# Reshaping a minibinder against a pyrophosphokinase

The target is 2-amino-4-hydroxy-6-hydroxymethyldihydropteridine pyrophosphokinase from Elusimicrobiota. Every structure and outcome here is predicted, and none is measured.

Target sequence: MSRAVIALGSNIAPAKEHIDRAIKALSAAGTVKEVAPYIISKPEGYSHQEDFINTVLILSTPFQPMPLLKKLKALEKELGRKPTFTNGPRVIDLDILFYDDLVLFEDDPQYHLFLPHPRLHEREFVLKPLSYLLPDYVHPKLGKPIYRLYRELMKKKGAPTCRIL

Starting binder: MKLDEETYEKAMELQEKILEAYFEAREKADEAIPNMSEEAKKAFKEAFKETKKILKKIFKYIKENRE

Predicted structure:
């Protein structure tokens, strides 16, 4: 069994229910060990919209990295991603942030896999919930603990753009 | 005890502020710790570990008692 850290996001109402359903569906890919607080970002002036909800979780999985990615993409499709046009709307996004301490780039005909996820340290909506789950985990490529990456991002941004739900 | 929606939102907002302060304190300690005695380094590390445990318990309590 390996430790995978999965990011979940939805910007299609009702976003929280879509994430709840996706977490339950992840039992097909392994055992969900811990789920971070949900993060919400709303447009200013529109208190009735559920625009963007994100979370991260720890998954204990028997799947290797590329098979896991393929499983997650199949789950996205089952949960409402429809390939009607190129990049058609998706109800849920599932990404692998970390797989154990692996640093790798892997291709196959359908997918490109980067571990750790190459942009996670640039995203408040990933780092905030991740700092709750794994504040002391050292990013295997960047060499810094998650809480430090989060603090560095927030210093650059100046103000938070999301909050815990 | 149950938290109505207004109390829940205020409790979560406070918890977020405390967590941010905790990470700031961790960052500042990292800057100071190299110049400390081994006894002081150990004490700070243990204190931060226990504080993290308390913060996680408070968050769990708030979520579990939402009305």
């Amino acid at each position: 069994m390996s430790r995978a850290v999965i990011a979940l996001g939805s910007n299609i109402a009702p976003a929280k229910e879509h994430i709840d359903r996706a977490i339950k569906a992840l039992s097909a890919a392994g055992t969900v060990k811990e789920v971070a607080p949900y993060i919400i970002s709303k447009p200013e002036g529109y208190s009735h919209q559920e625009d963007f909800i994100n979370t991260v979780l720890i998954l204990s999985t028997p799947f290797q990295p590329m098979p896991l990615l393929k499983k997650l993409k199949a789950l996205e499709k089952e949960l409402g991603r429809k390939p009607t046009f190129t990049n058609g709307p998706r109800v849920i996004d599932l990404d692998i942030l970390f797989y154990d301490d692996l640093v790798l780039f892997e291709d196959d005909p359908q997918y490109h896999l980067f571990l750790p996820h190459p942009r996670l340290h640039e995203r408040e909506f990933v780092l905030k919930p991740l700092s709750y789950l794994l504040p002391d985990y050292v990013h295997p490529k960047l060499g810094k603990p998650i809480y430090r990456l989060y603090r560095e991002l927030m210093k650059k941004k100046g103000a938070p753009t999301c909050r815990i739900l | 005890m149950k938290l109505d929606e207004e109390t829940y939102e205020k409790a979560m907002e406070l918890q977020e502020k405390i967590l941010e302060a905790y990470f700031e304190a961790r960052e500042k300690a990292d800057e100071a710790i190299p110049n400390m005695s081994e006894e002081a380094k150990k004490a700070f590390k243990e204190a931060f570990k226990e504080t993290k445990k308390i913060l996680k318990k408070i968050f769990k309590y708030i979520k579990e008692n939402r009305e």

The 67-residue binder lays its first helix along target K128, Y147, Y150, R151 and I164, while its second reaches target E34, P37, Y132 and D136. Replacements always belong to the binder, and the residues they contact to the target. Each mutant is built from and compared with the working design, the best so far.

## E16W/R26W

Problem: Binder E16 pairs with target K128 and hydrogen-bonds to the I164 backbone; binder R26 pairs with D136. How do tryptophans fare?

Solution: They are expected to reduce affinity sharply, and the complex cannot be modelled reliably. Lost charge pairing or added bulk may be responsible.

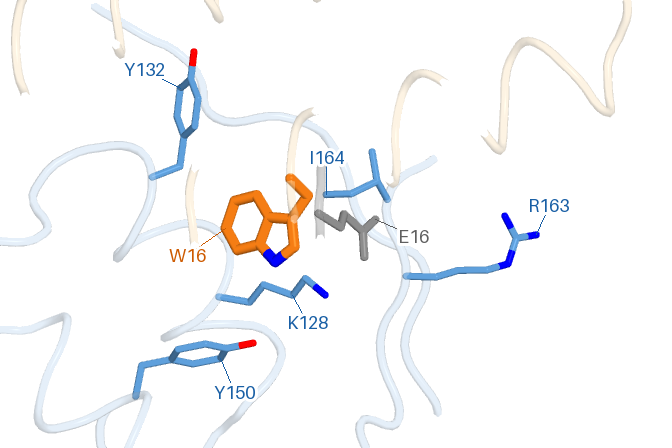
E16W near target K128, R163 and I164, with the old side chain gray, the new orange and target residues blue. Here and below, any dashes link polar atoms that lie close in one sampled model; the description keeps to bonds found in a majority of the models.

## F23L/F59Y

Problem: F23 rests against target S131, P135, Y147 and R151, and F59 against P37 and Y132. What do leucine and tyrosine do?

Solution: The pair is computed to be highly favorable and becomes the working design. L23 meets S131, Y147 and Y150, Y59 keeps the old contacts, and binder E20 gains a salt bridge to K128. Smaller leucine may seat the helix better, though neither replacement is tested alone.

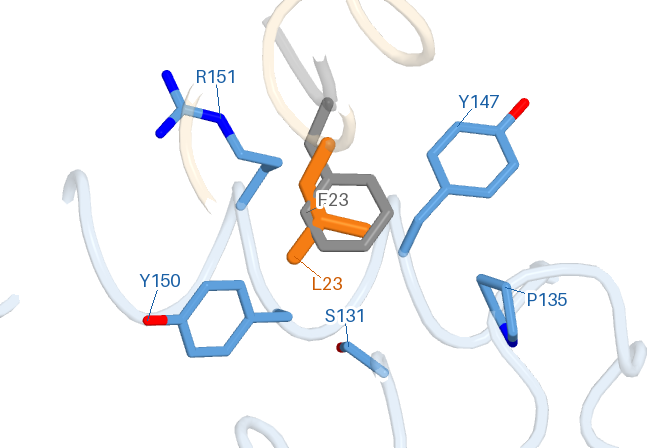
F23L among target S131, Y147 and Y150.

## E20V/Y59I

Problem: E20 pairs with target K128 and hydrogen-bonds to Y150; Y59 lies against P37 and Y132. What follows from branched, nonpolar replacements?

Solution: The mutant is computed to be very unfavorable, with no dependable placement. Valine cannot make glutamate's polar bonds, a plausible cause.

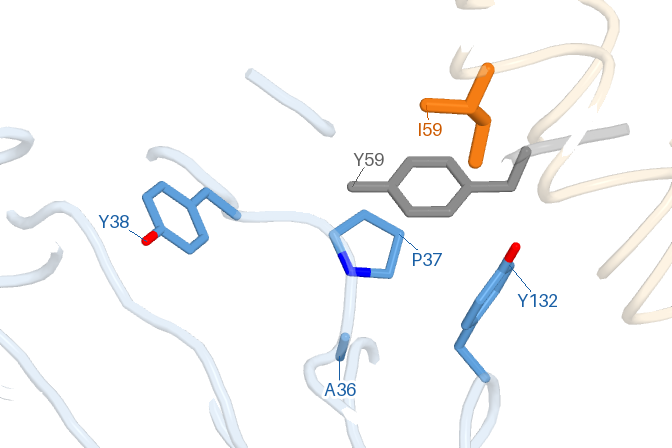
Y59I near target P37 and Y132.

## D30E/K56F

Problem: D30 bonds to target Y147 and R148, and K56 pairs with E34. What do a longer acid and a ring bring?

Solution: They are expected to reduce affinity greatly, leaving the binding mode uncertain. Losing the charge opposite E34 may contribute.

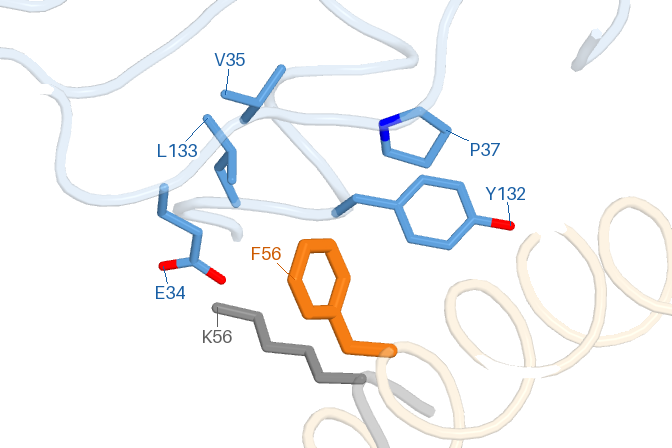
K56F near target E34, Y132 and L133.

## L23Y/Y59W

Problem: L23 touches target S131, Y147 and Y150, and Y59 touches P37 and Y132. What happens when both grow?

Solution: The result is computed to be strongly unfavorable, and no trustworthy complex emerges. Crowding is one possibility.

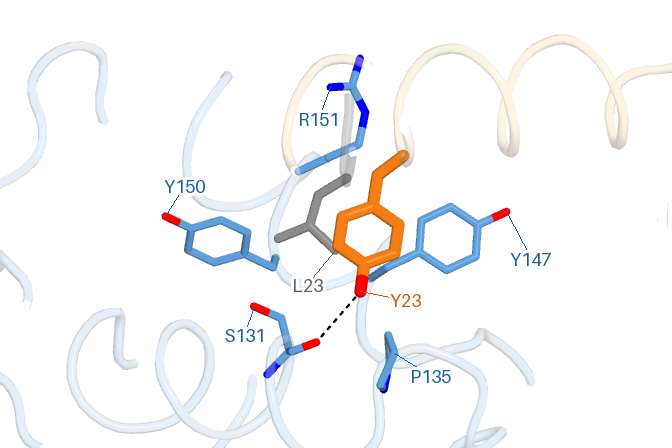
L23Y among target S131, Y147 and Y150.

## L19F/R26K/K52Y

Problem: L19 touches target Y132, R26 contacts D136 and Y147, and K52 contacts P135 and D136. How does this trio fare?

Solution: It is expected to enhance affinity and is carried forward. F19 lies against S131 and Y132, and K26 preserves arginine's contacts. Y52 gives up the D136 salt bridge but packs against Y132 and P135 and hydrogen-bonds to the Y132 and L133 backbone. The rings probably cover this patch more fully.

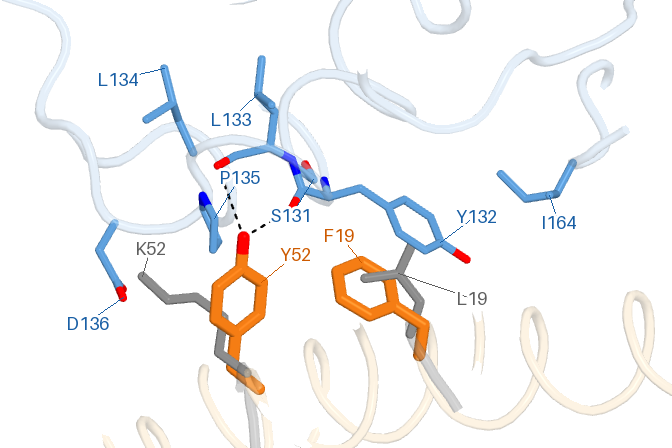
K52Y and L19F around target Y132, L133 and P135.

## E16D/K26S/D30W

Problem: E16 engages target K128, R163 and I164, K26 pairs with D136, and D30 hydrogen-bonds to Y147. What is the effect?

Solution: The mutant is expected to reduce affinity steeply. D16 still pairs with K128 and bonds to Y132, but seems too short for the I164 backbone. S26 loses D136, and W30 only grazes Y147.

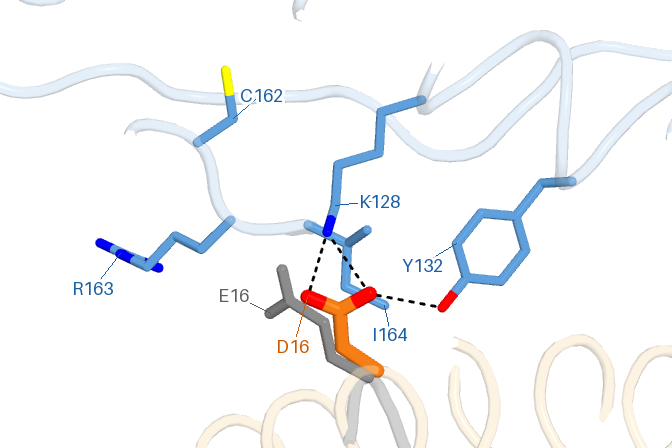
E16D near target K128, Y132 and I164.

## E16V/E20K/E27Q

Problem: E16 and E20 pair with target K128, and E27 with R151 and K155. What if these acids go?

Solution: Their removal is computed to be very unfavorable, and the binder's position becomes uncertain. This basic surface likely needs acidic partners, and K20 may repel K128.

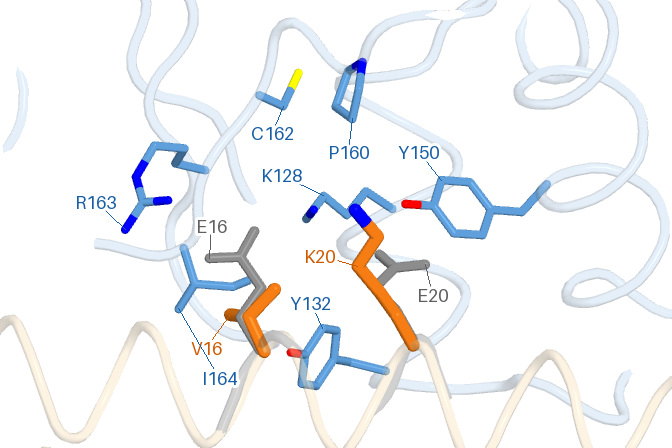
E16V and E20K, overlaid on the earlier design's pose, near target K128, Y150 and I164.

## Q15Y/E31D

Problem: Q15 hydrogen-bonds to target Y132, while E31 has no lasting partner. What do tyrosine and aspartate change?

Solution: Together they are expected to enhance affinity, giving a new working design. Y15 spans Y132 and I164, D31 pairs with R148, and binder E20 now bonds to Y132. Added packing, charge pairing or both could explain it.

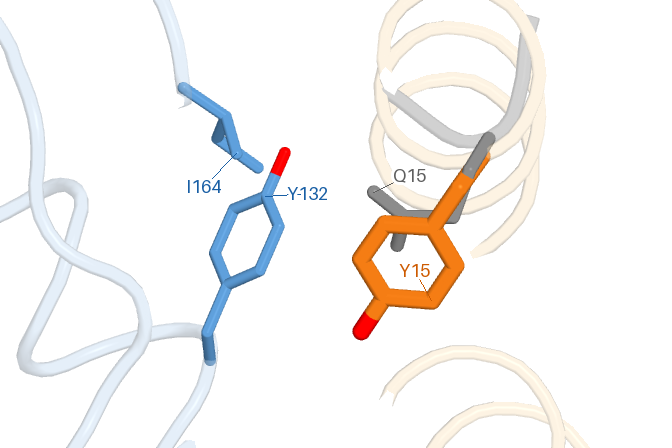
Q15Y beside target Y132 and I164.

## E16M/E24D

Problem: E16 now pairs with target K128 and R163 and bonds to the I164 backbone; E24 rests on R151. How do methionine and aspartate compare?

Solution: They are computed to be unfavorable. M16 keeps only packing, against K128 and I164, and binder E20 loses its K128 and Y132 bonds. These losses apparently outweigh D24's new salt bridge to R151.

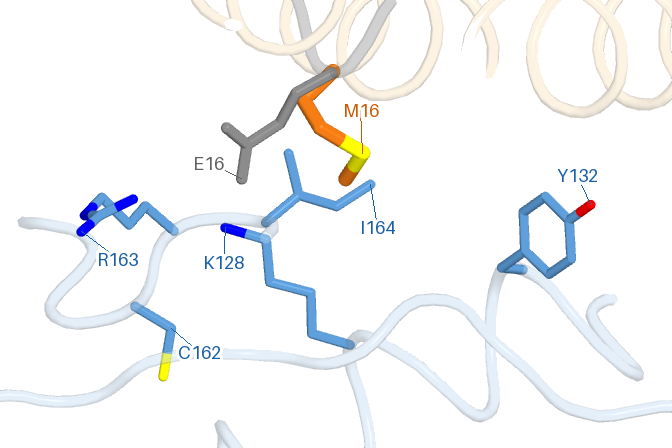
E16M near target K128, R163 and I164.

## F19L/K26R/D31E

Problem: F19 covers target Y132, K26 pairs with D136, and D31 with R148. What does restoring the starting residues do?

Solution: This is expected to reduce affinity. L19 leaves Y132 and just brushes I164, and E31 loses R148. R26 keeps lysine's contacts, so the other replacements are likelier causes.

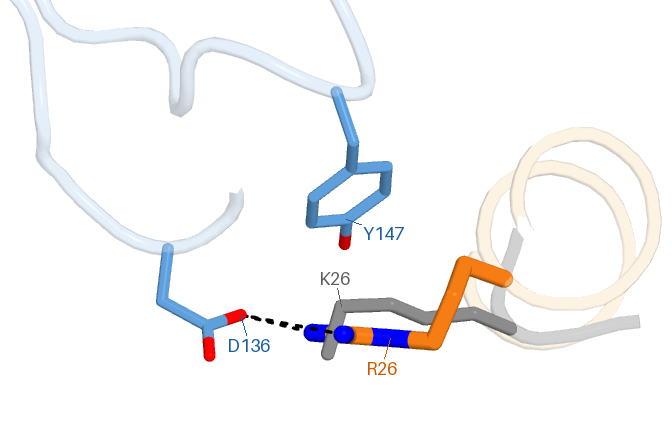
K26R beside target D136 and Y147.

## E16K/E24R/Y52W

Problem: E16 pairs with target K128 and R163, E24 touches R151, and Y52 bonds to the Y132 and L133 backbone. How do two bases and a larger ring fare?

Solution: The combination is computed to be highly unfavorable. K16 keeps the I164 backbone bond but sits close to R163, suggesting repulsion. R24 still touches R151, and W52 loses the L133 bond.

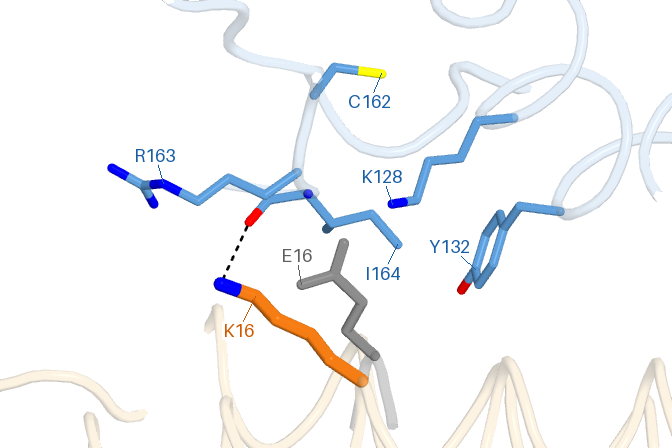
E16K near target K128, R163 and I164.

## M12I/Y52F/Y59L

Problem: M12 touches target I164, Y52 rests on P135 and bonds to nearby backbone, and Y59 touches P37. What do these nonpolar replacements do?

Solution: Affinity is expected to stay about level, so the working design stands. I12 keeps I164, L59 meets P37 and I164, and F52 packs against Y132 and P135 without the backbone bonds. The ring at 52 may matter more than its hydroxyl.

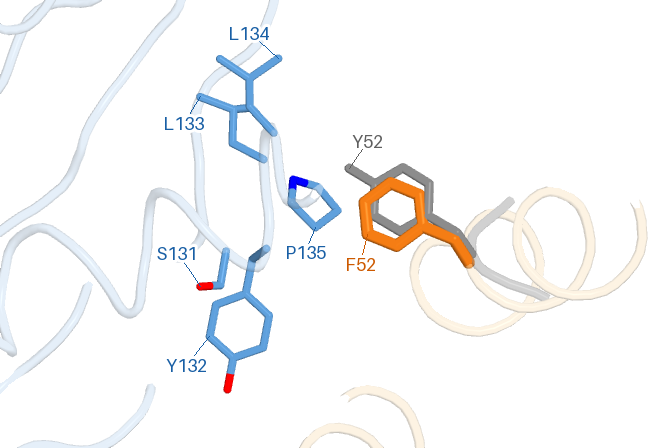
Y52F near target Y132, L133 and P135.

## L23Y/K56H

Problem: L23 lies against target Y147 and Y150, and K56 pairs with E34. What follows with a ring at each?

Solution: The pair is expected to reduce affinity greatly. Y23 shifts to S131 and R151, and H56 trades E34 for Y132. Both positions have fared badly with rings before, so either could be responsible.

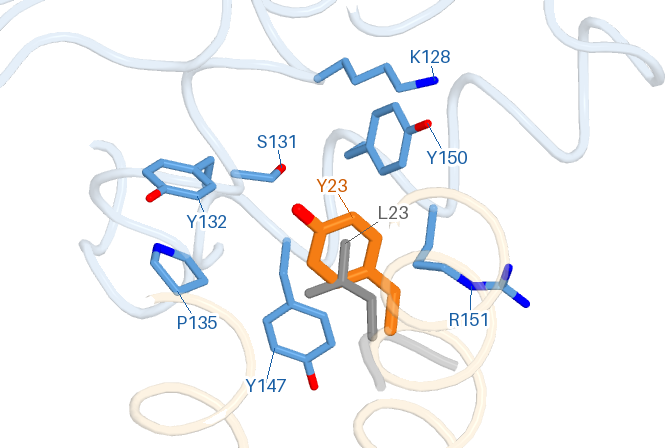
L23Y among target S131, Y147, Y150 and R151.

## E13K/Y59E

Problem: E13 pairs with target R163, and Y59 touches P37. What do a charge reversal and a new acid do?

Solution: They are computed to be roughly neutral and are not kept. K13 makes no lasting contact, while E59 still touches P37. Neither the old salt bridge nor the ring appears essential.

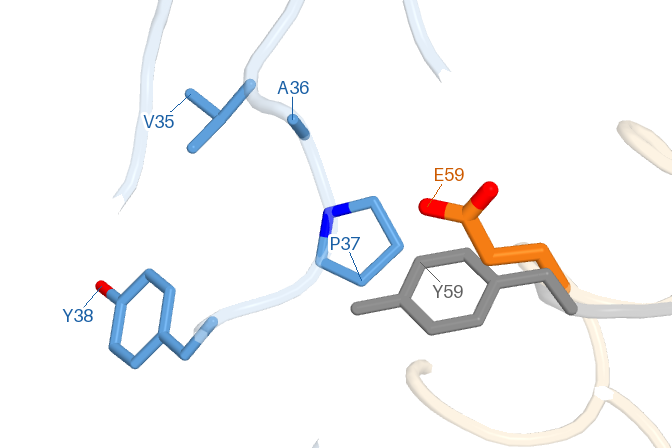
Y59E beside target P37 and Y38.

## E16F/E27Q/Y59M

Problem: E16 pairs with target K128 and R163, E27 with R151 and K155, and Y59 touches P37. How do uncharged replacements fare?

Solution: They are computed to be strongly unfavorable. F16 only packs against K128 and I164, Q27 merely hydrogen-bonds to and touches R151 while staying on Y147, and M59 meets P37 and Y132. The lost salt bridges are the likeliest cause.

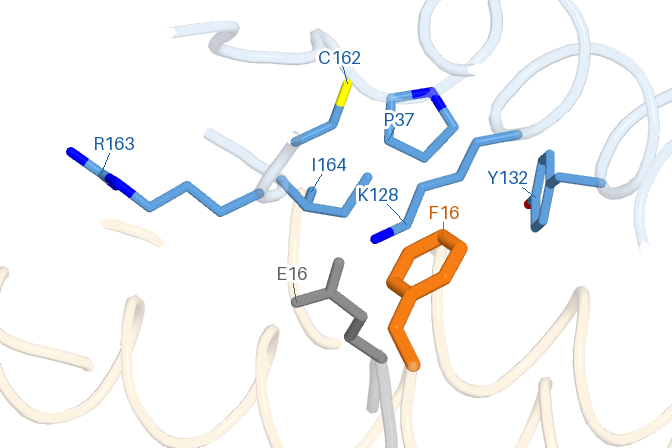
E16F near target K128, R163 and I164.

## K26G/Y52K

Problem: K26 pairs with target D136 and touches Y147; Y52 engages Y132, L133 and P135. What if the lysine moves to 52, leaving glycine?

Solution: The move is expected to reduce affinity. K52 takes over D136 and keeps P135 but loses the backbone bonds, while G26 scarcely reaches Y147. Lost packing and glycine's poor helix propensity may both count.

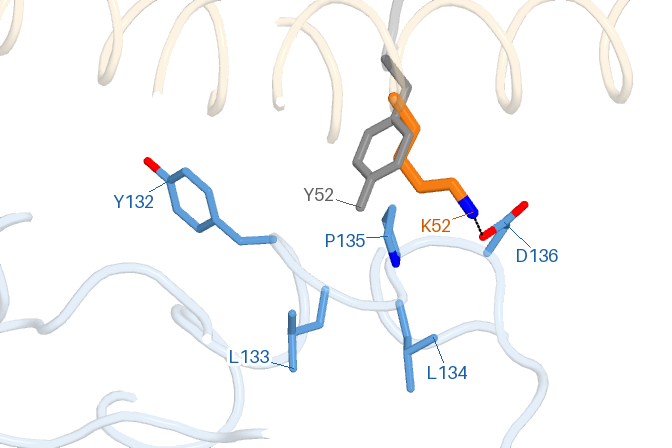
Y52K near target P135 and D136.

## What the target wants

The best design carries Q15Y/L19F/F23L/R26K/E31D/K52Y/F59Y. It has a confidently modelled interface and is expected to enhance affinity greatly over the start.

Final binder: MKLDEETYEKAMELYEKIFEAYLEAKEKADDAIPNMSEEAKKAFKEAFKETYKILKKIYKYIKENRE

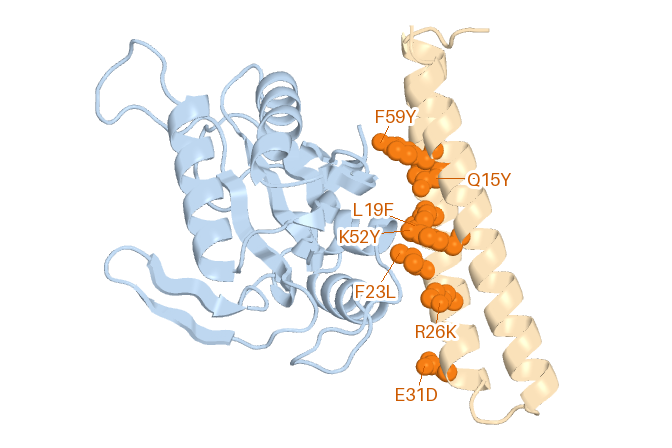
The final complex, with the target pale blue, the binder pale orange and changed side chains as orange spheres.

Because replacements come in groups, single-position lessons are inferences. The predictions favor acids along the target's basic surface, above all binder E16 facing K128, R163 and the I164 backbone: every mutant replacing it fares worse. Binder E20, E27 and D31 extend this pattern to K128, R151, K155 and R148, while binder K26 and K56 answer the acidic D136 and E34.

They also favor aromatic rings at binder 15, 19 and 52 around target Y132, and a compact leucine at 23 against Y147 and Y150. Binder 12, 13 and 59 appear more forgiving. The predictions argue against neutralizing or reversing the acids at 16, 20 and 27, stripping the side chain from 26, and placing tyrosine at 23 or rings at 56.